# Nanobody substitutions against a DUF1540 domain-containing protein

The target was a DUF1540 domain-containing protein from unclassified Candidatus Epulonipiscium.

Target sequence: MPRLICNVDTCGHHYDSLCGLNSIGITGSSATTDSETKCSNFITYAGASNSMTGGSLNLDVQCQAVNCTHNERQKCQADFISIAGINAFTESDTECSGFCPK

Starting nanobody, numbered sequentially along the chain: QVQLQESGGGLVQPGGSLRLSCIASGRVSDDAVIGWFRQVPGKERTFVSGIRWSNGTTYYVNSVKGRFTISRDRAKNTVYLQMNSLKPEDTAVYYCAALYEDDDELYWGQGTQVTVSS

Computed backbone of the complex, before any changes:
């Protein structure tokens, strides 16, 4: 499981540079650059559950970006990844900064 | 809680070298990974290198492999990043981070500026 740093401070799952989920999805099956990837779990704070009390440093990352060198059978095998998108309004404003094309 | 203090940043010519230090005050547990991230103005922090405190396992982003070397001195609670063959694209604020995986805790230092220009 990669170590994940989340920069998307507008996401309802965001907690102090971490994600409050134990698992996330990265979309972008045809991606050739990191800007063509997205975090599918992005949610506005208004939609977030208040059951989260902290962040998870290691996450299970299900990844559709098959052109990424870290993708093995739709799971991310990187040691570290980051999610970019400061001030994101929708999931389309997010991206996986760890994307590394083959 | 741990506090991290970076040092060793500065101005250097392309092809030059710098050695960054990160001194941890407080307890560094064996499950910790201590590493370096960098931030270019207008961009977000990105991973550079890390080292597992207990066994010294090292991690590098592909763009720095062969040029940067991370090491630690457990007696001094210090992590070093030796940066060789520096390029203008290495210019950034470098942050030390402590990742405590058993507790899901992340601590940041204050940052040190590295500038590579002629």
């Amino acid at each position: 499981m990669p170590r994940l740093i989340c920069n998307v401070d507008t996401c309802g799952h965001h907690y102090d540079s971490l994600c409050g989920l134990n698992s996330i999805g990265i979309t972008g099956s045809s991606a050739t650059t990191d800007s063509e990837t997205k975090c599918s779990n992005f949610i506005t704070y208004a939609g977030a559950s208040n059951s989260m009390t902290g962040g998870s440093l290691n996450l299970d990352v299900q990844c559709q970006a098959v052109n990424c060198t870290h993708n093995e059978r739709q799971k991310c095998q990187a040691d570290f990844i980051s999610i970019a998108g400061i001030n994101a309004f929708t999931e389309s404003d997010t991206e996986c900064s760890g994307f590394c094309p083959k | 809680q741990v506090q991290l203090q970076e040092s060793g940043g500065g101005l250097v010519q392309p092809g030059g070298s710098l050695r960054l230090s990160c001194i941890a005050s407080g307890r560094v547990s064996d499950d910790a990974v201590i590493g370096w991230f960098r931030q270019v103005p207008g961009k977000e922090r990105t991973f550079v290198s890390g080292i597992r405190w207990s066994n010294g396992t090292t991690y590098y982003v592909n763009s720095v492999k062969g040029r940067f070397t991370i090491s630690r001195d457990r007696a001094k609670n210090t992590v070093y990043l030796q940066m060789n063959s520096l390029k203008p694209e290495d210019t950034a604020v470098y942050y030390c981070a402590a990742l405590y995986e058993d507790d899901d805790e992340l601590y940041w230092g204050q940052g040190t500026q590295v500038t590579v220009s002629s």

All structures and binding changes here came from a prediction model, not from measurement.

## Candidate 1: N55D and E101D

N55D in CDR2 and E101D in CDR3 together outperformed the starting design in silico, and this became the parent. Position 55 made no lasting target contact either way. The shorter D101 kept the salt bridge to target R3, trading packing against R3 and L57 for a hydrogen bond to N58. That bond may explain the gain, though neither substitution was tested alone.

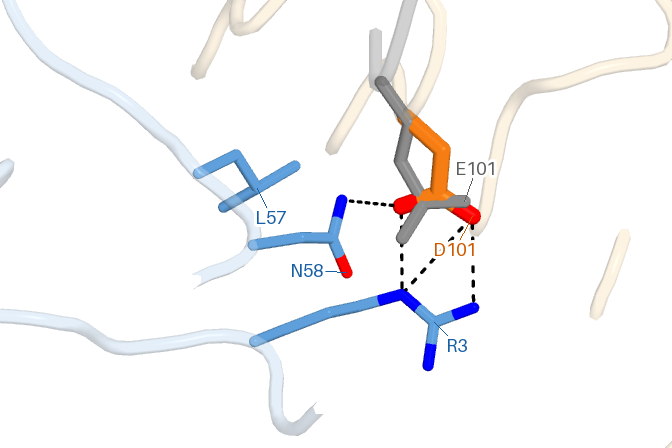
E101D near target R3, L57 and N58, with the old side chain gray, the new one orange and target residues blue. In every panel, a dashed line is a polar contact in that particular model; only those that persist from model to model count as bonds in the text.

## Candidate 2: L99F and L106F

With L99F and L106F in CDR3, the nanobody came out behind in the prediction, so both leucines stayed. F99 kept target L57 and F80 and added a backbone hydrogen bond to R3, while F106 reached beyond L18 to I5 and L57. The pose shifted, however, pulling framework E44 off target N7 and A84. The rings may have been too bulky for this hydrophobic patch.

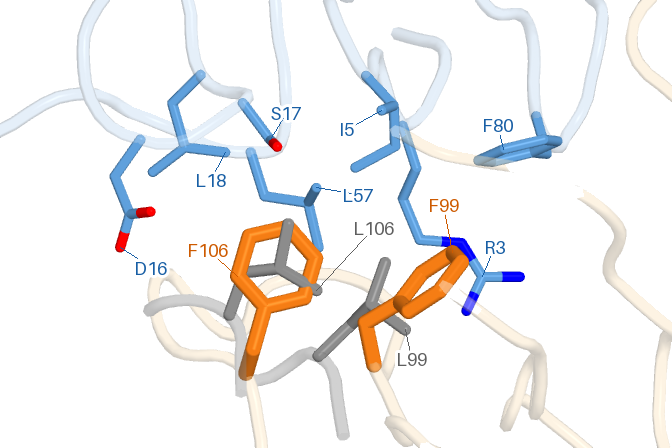
L99F and L106F among target R3, I5, L18, L57 and F80.

## Candidate 3: V33L

V33L in CDR1 gave a poorer predicted binder and was dropped. Valine had only grazed target R3 and F80, whereas leucine rested against F80 alone. That firmer contact does not explain the loss.

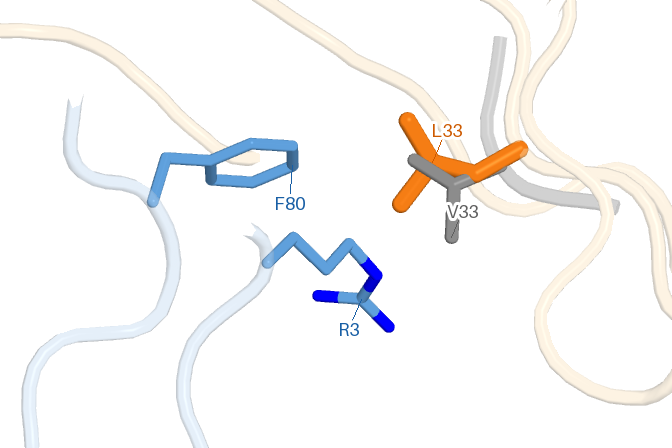
V33L beside target R3 and F80.

## Candidate 4: A32V

A32V in CDR1 left predicted binding about level, and the parent stood. Neither alanine nor valine made consistent contact with the target.

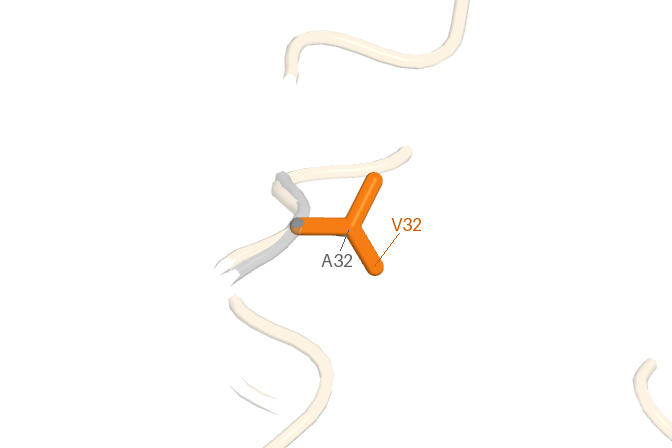
A32V, with no target residue close enough to draw.

## Candidate 5: A32V and E105R

Pairing A32V with E105R in CDR3 was expected to help, and both were carried forward. V32 now brushed target R3, and position 105 remained at the fringe of L57. The pose shifted: binder D31 gained a backbone hydrogen bond to R3, F37 met target S17, and E44 left N7 and A84 to hydrogen-bond with H14. Binder R52 also lost its like-charge approach to R3. Since A32V alone was neutral, the charge reversal probably mattered, indirectly and perhaps only alongside valine.

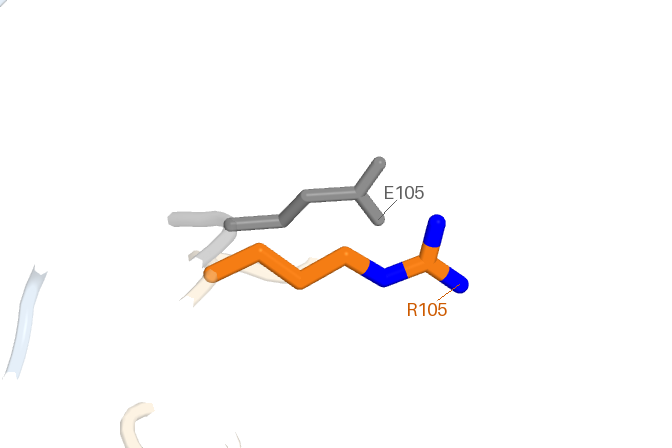
E105R, with no target residue close enough to draw.

## Candidate 6: L99F

L99F alone underperformed badly in silico and was set aside. The parent's leucine lay against target I5, L57 and F80, with a backbone hydrogen bond to R3. Phenylalanine lost L57, and binder D103 and D104 lost backbone hydrogen bonds to target N58 and L57, respectively. The ring apparently disturbed the neighboring stretch of CDR3.

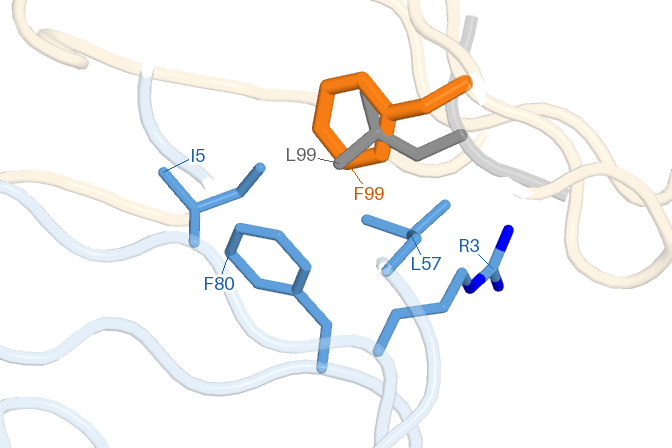
L99F among target R3, I5, L57 and F80.

## Candidate 7: V32K and L99I

The V32K and L99I variant was expected to be a much weaker binder and was not kept. The model could not place it reliably, leaving no new contacts to read. Lysine might have repelled nearby target R3, or isoleucine might have fitted leucine's hydrophobic site poorly.

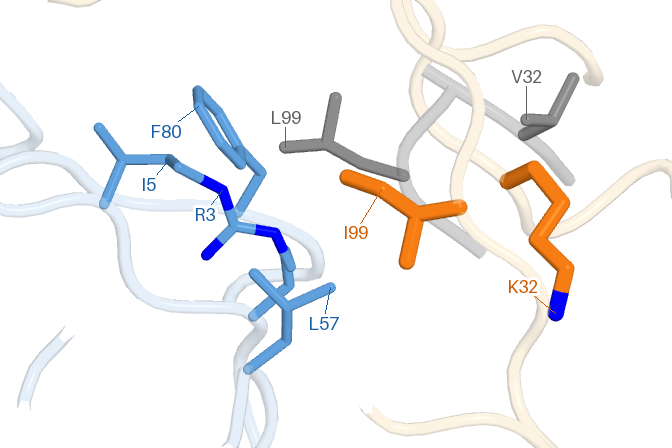
L99I and V32K with target R3, I5, L57 and F80.

## Candidate 8: L99Y

L99Y came out far behind the parent in the prediction, so leucine stayed. No dependable binding pose emerged. Together with L99F, this suggested that the space between target I5, L57 and F80 suited leucine's shape better than an aromatic ring.

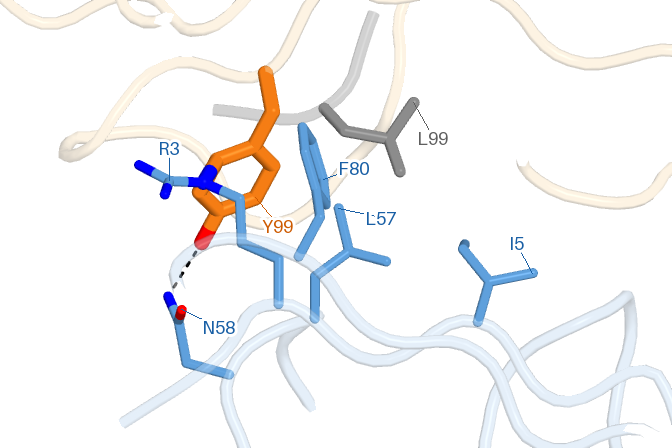
L99Y near target R3, I5, L57, N58 and F80.

## Candidate 9: D101T and D103N

D101T with D103N in CDR3 was expected to hurt considerably, and both were discarded. The contacts did not show why: T101 lay against target R3, as the parent's aspartate did, and N103 preserved the backbone hydrogen bond to N58. Removing two negative charges may have weakened attraction to R3, although this parent no longer showed a salt bridge from D101.

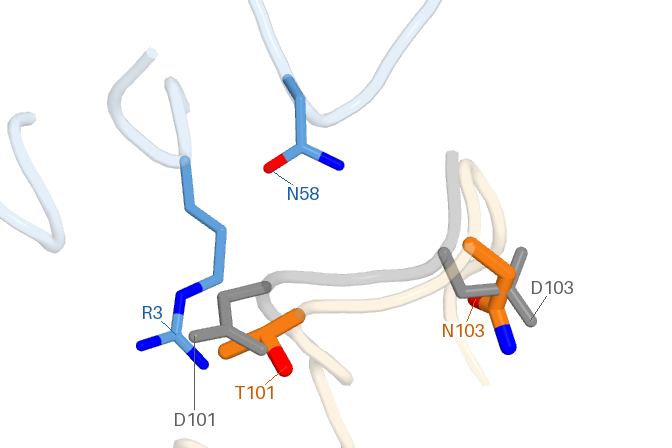
D101T and D103N beside target R3 and N58.

## Candidate 10: D101Y

D101Y made a much poorer predicted binder, leaving the parent in place. Tyrosine kept target R3 and added packing and a backbone hydrogen bond with N58. But the backbone bonds from binder D103 and D104 to target N58 and L57 disappeared, as with L99F alone. The new contacts seemed a poor exchange for those bonds and the negative charge.

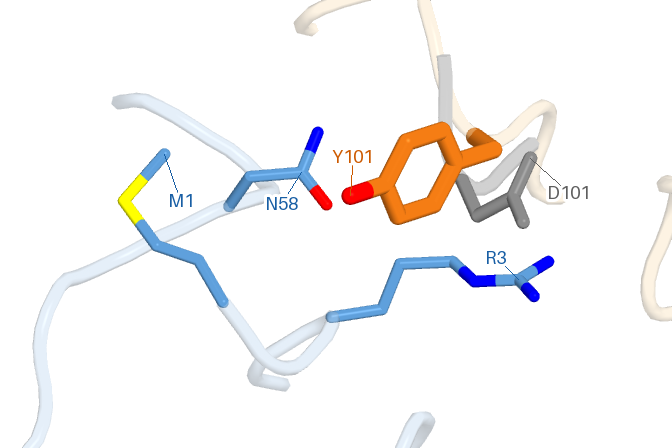
D101Y near target M1, R3 and N58.

## Candidate 11: R52Y

R52Y in CDR2 came out ahead in the prediction and joined the parent. Arginine had lain against target D79 and formed a salt bridge, whereas tyrosine only skimmed D79 and R3. The contacts alone do not explain the gain. Possibly, removing a positive charge from the vicinity of R3 was worth more than the bridge.

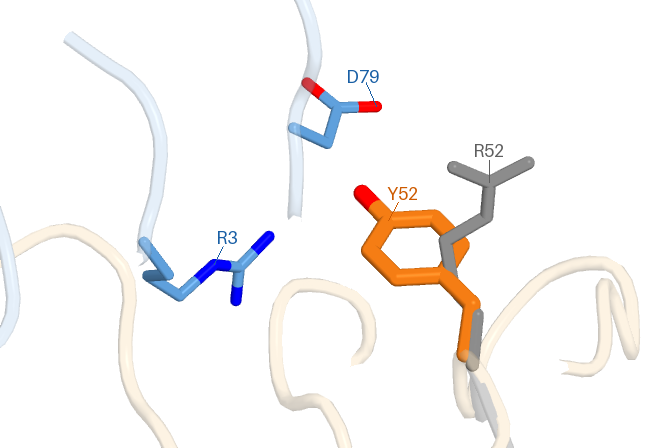
R52Y beside target R3 and D79.

## Candidate 12: D101L and D104V

Combining D101L and D104V in CDR3 underperformed by a wide margin in silico, so both aspartates remained. L101 still met target R3. D104 had rested on target S56, paired backbones with L57, and hydrogen-bonded to N58 and its backbone, while valine made only glancing contact with R3 and L57. Binder D103 lost its bond to N58 too. Losing this polar network probably contributed, as may the lost charge at 101.

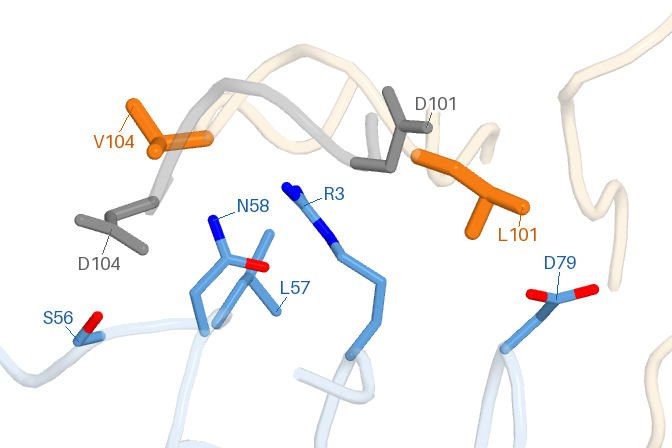
D104V and D101L with target R3, S56, L57, N58 and D79.

## Candidate 13: D31Y and Y59F

D31Y in CDR1 and Y59F in CDR2 yielded a far poorer predicted binder, which was rejected. In the parent, D31 made a backbone hydrogen bond to target R3, and Y59 leaned on F80. The variant had no trustworthy pose. Replacing an acid near R3 with a ring was the more drastic change, but neither substitution was isolated.

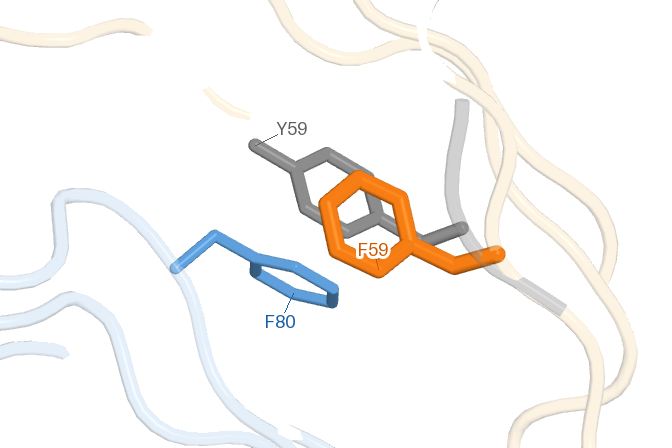
Y59F beside target F80.

## Candidate 14: D101W and D104F

The D101W and D104F pair was expected to hurt severely and went no further. Its position on the target was unresolved. Two large rings replaced the acids facing target R3 and the S56–N58 loop, consistent with an apparent preference there for compact, negatively charged side chains.

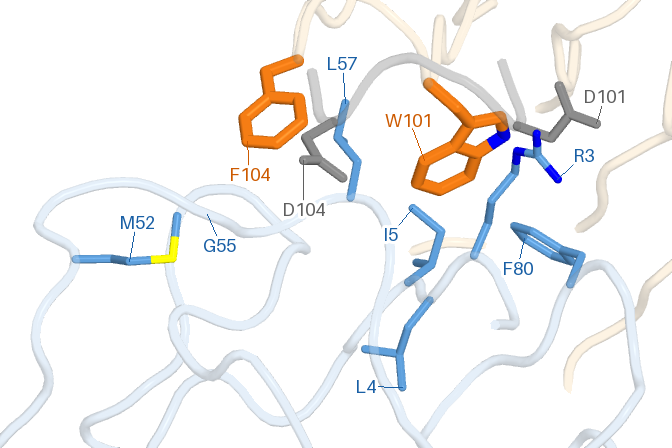
D104F and D101W near target R3, I5, L57 and F80.

## Candidate 15: Y59D and D102E

Y59D with D102E in CDR3 was expected to be a weaker binder, and the parent was retained. D59 still lay against target F80, E102 came into marginal contact with N58, and binder Y52 settled against target D79. A carboxylate was probably a poor partner for the nonpolar F80 ring, though D102E could have contributed.

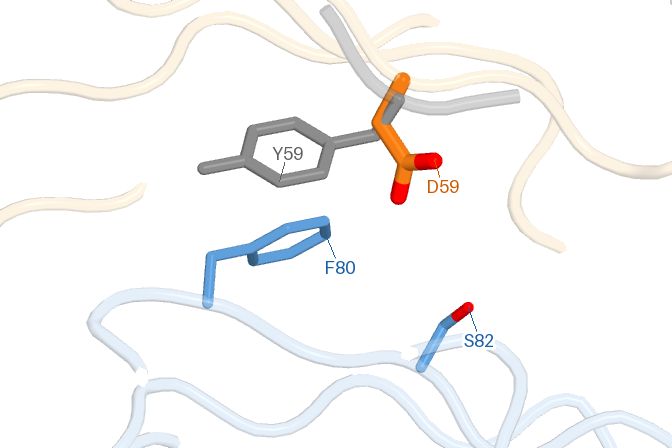
Y59D near target F80 and S82.

## Candidate 16: V33I and Y59L

V33I with Y59L outperformed the parent in silico and replaced it. Isoleucine turned valine's light contacts with target R3 and F80 into real packing, and L59 maintained contact with F80. Binder Y52 gained packing and a hydrogen bond with target D79. Unlike leucine at 33, isoleucine retained valine's β-branch and reached both target residues, which may have helped, but the credit could not be divided.

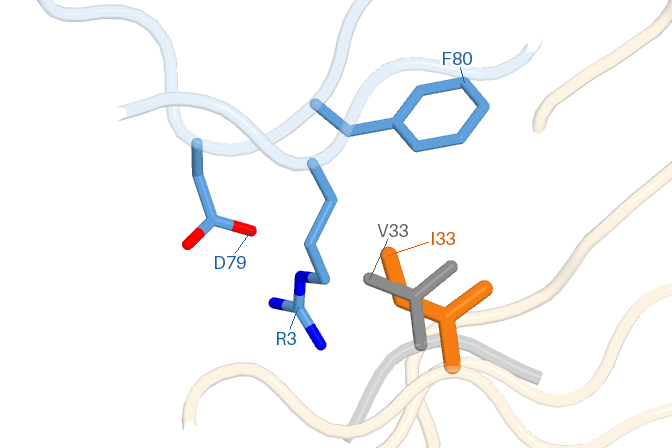
V33I with target R3, D79 and F80.

## Candidate 17: R105K and L106D

R105K with L106D in CDR3 fell far behind in the prediction and was not adopted. No reliable complex was obtained. R105 had been peripheral to target L57, whereas L106 had nestled against I5, L18 and L57. Putting a charge into that hydrophobic cluster seemed likelier to be responsible than the conservative change at 105.

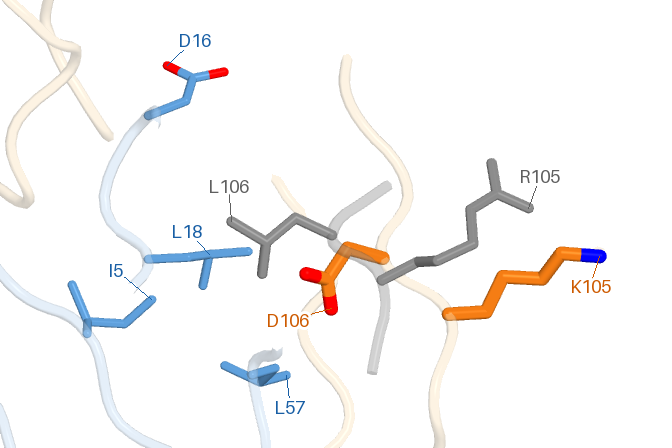
L106D and R105K, laid onto the parent's pose, with target I5, D16, L18 and L57.

## The final design

Candidate 16 was the best overall, carrying A32V, V33I, R52Y, N55D, Y59L, E101D and E105R. It was expected to be a much stronger binder than the starting design, and its interface was modelled with confidence.

Final sequence: QVQLQESGGGLVQPGGSLRLSCIASGRVSDDVIIGWFRQVPGKERTFVSGIYWSDGTTLYVNSVKGRFTISRDRAKNTVYLQMNSLKPEDTAVYYCAALYDDDDRLYWGQGTQVTVSS

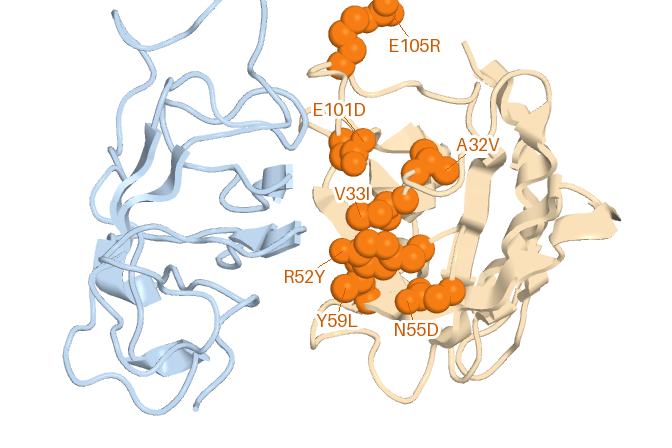
The final complex, with the target pale blue, the binder pale orange and side chains that differ from the start as orange spheres.

## What the predictions favored

The hydrophobic surface formed by target I5, L18, L57 and F80 favored aliphatic partners: leucine at binder 99 and 106 and, as a pair, I33 and L59. Framework F37 and F47 completed that packing. Unchanged framework residues 43–47 also engaged target N7, D9, H14, D16 and S17, including salt bridges from K43 to D9 and R45 to D16.

Beside target R3 and the S56–N58 loop, the predictions favored aspartates at binder 101, 103 and 104, with the loop's hydrogen bonds intact, although only 101 was varied alone. Facing target D79, tyrosine at 52 did better than arginine, while R105 appeared to help indirectly.

They argued against rings at binder 99 or 101, leucine at 33 and removal of those CDR3 aspartates. Less certainly, since the substitutions came in pairs, they disfavored acids at 59 or 106, where the target offered hydrophobic neighbors.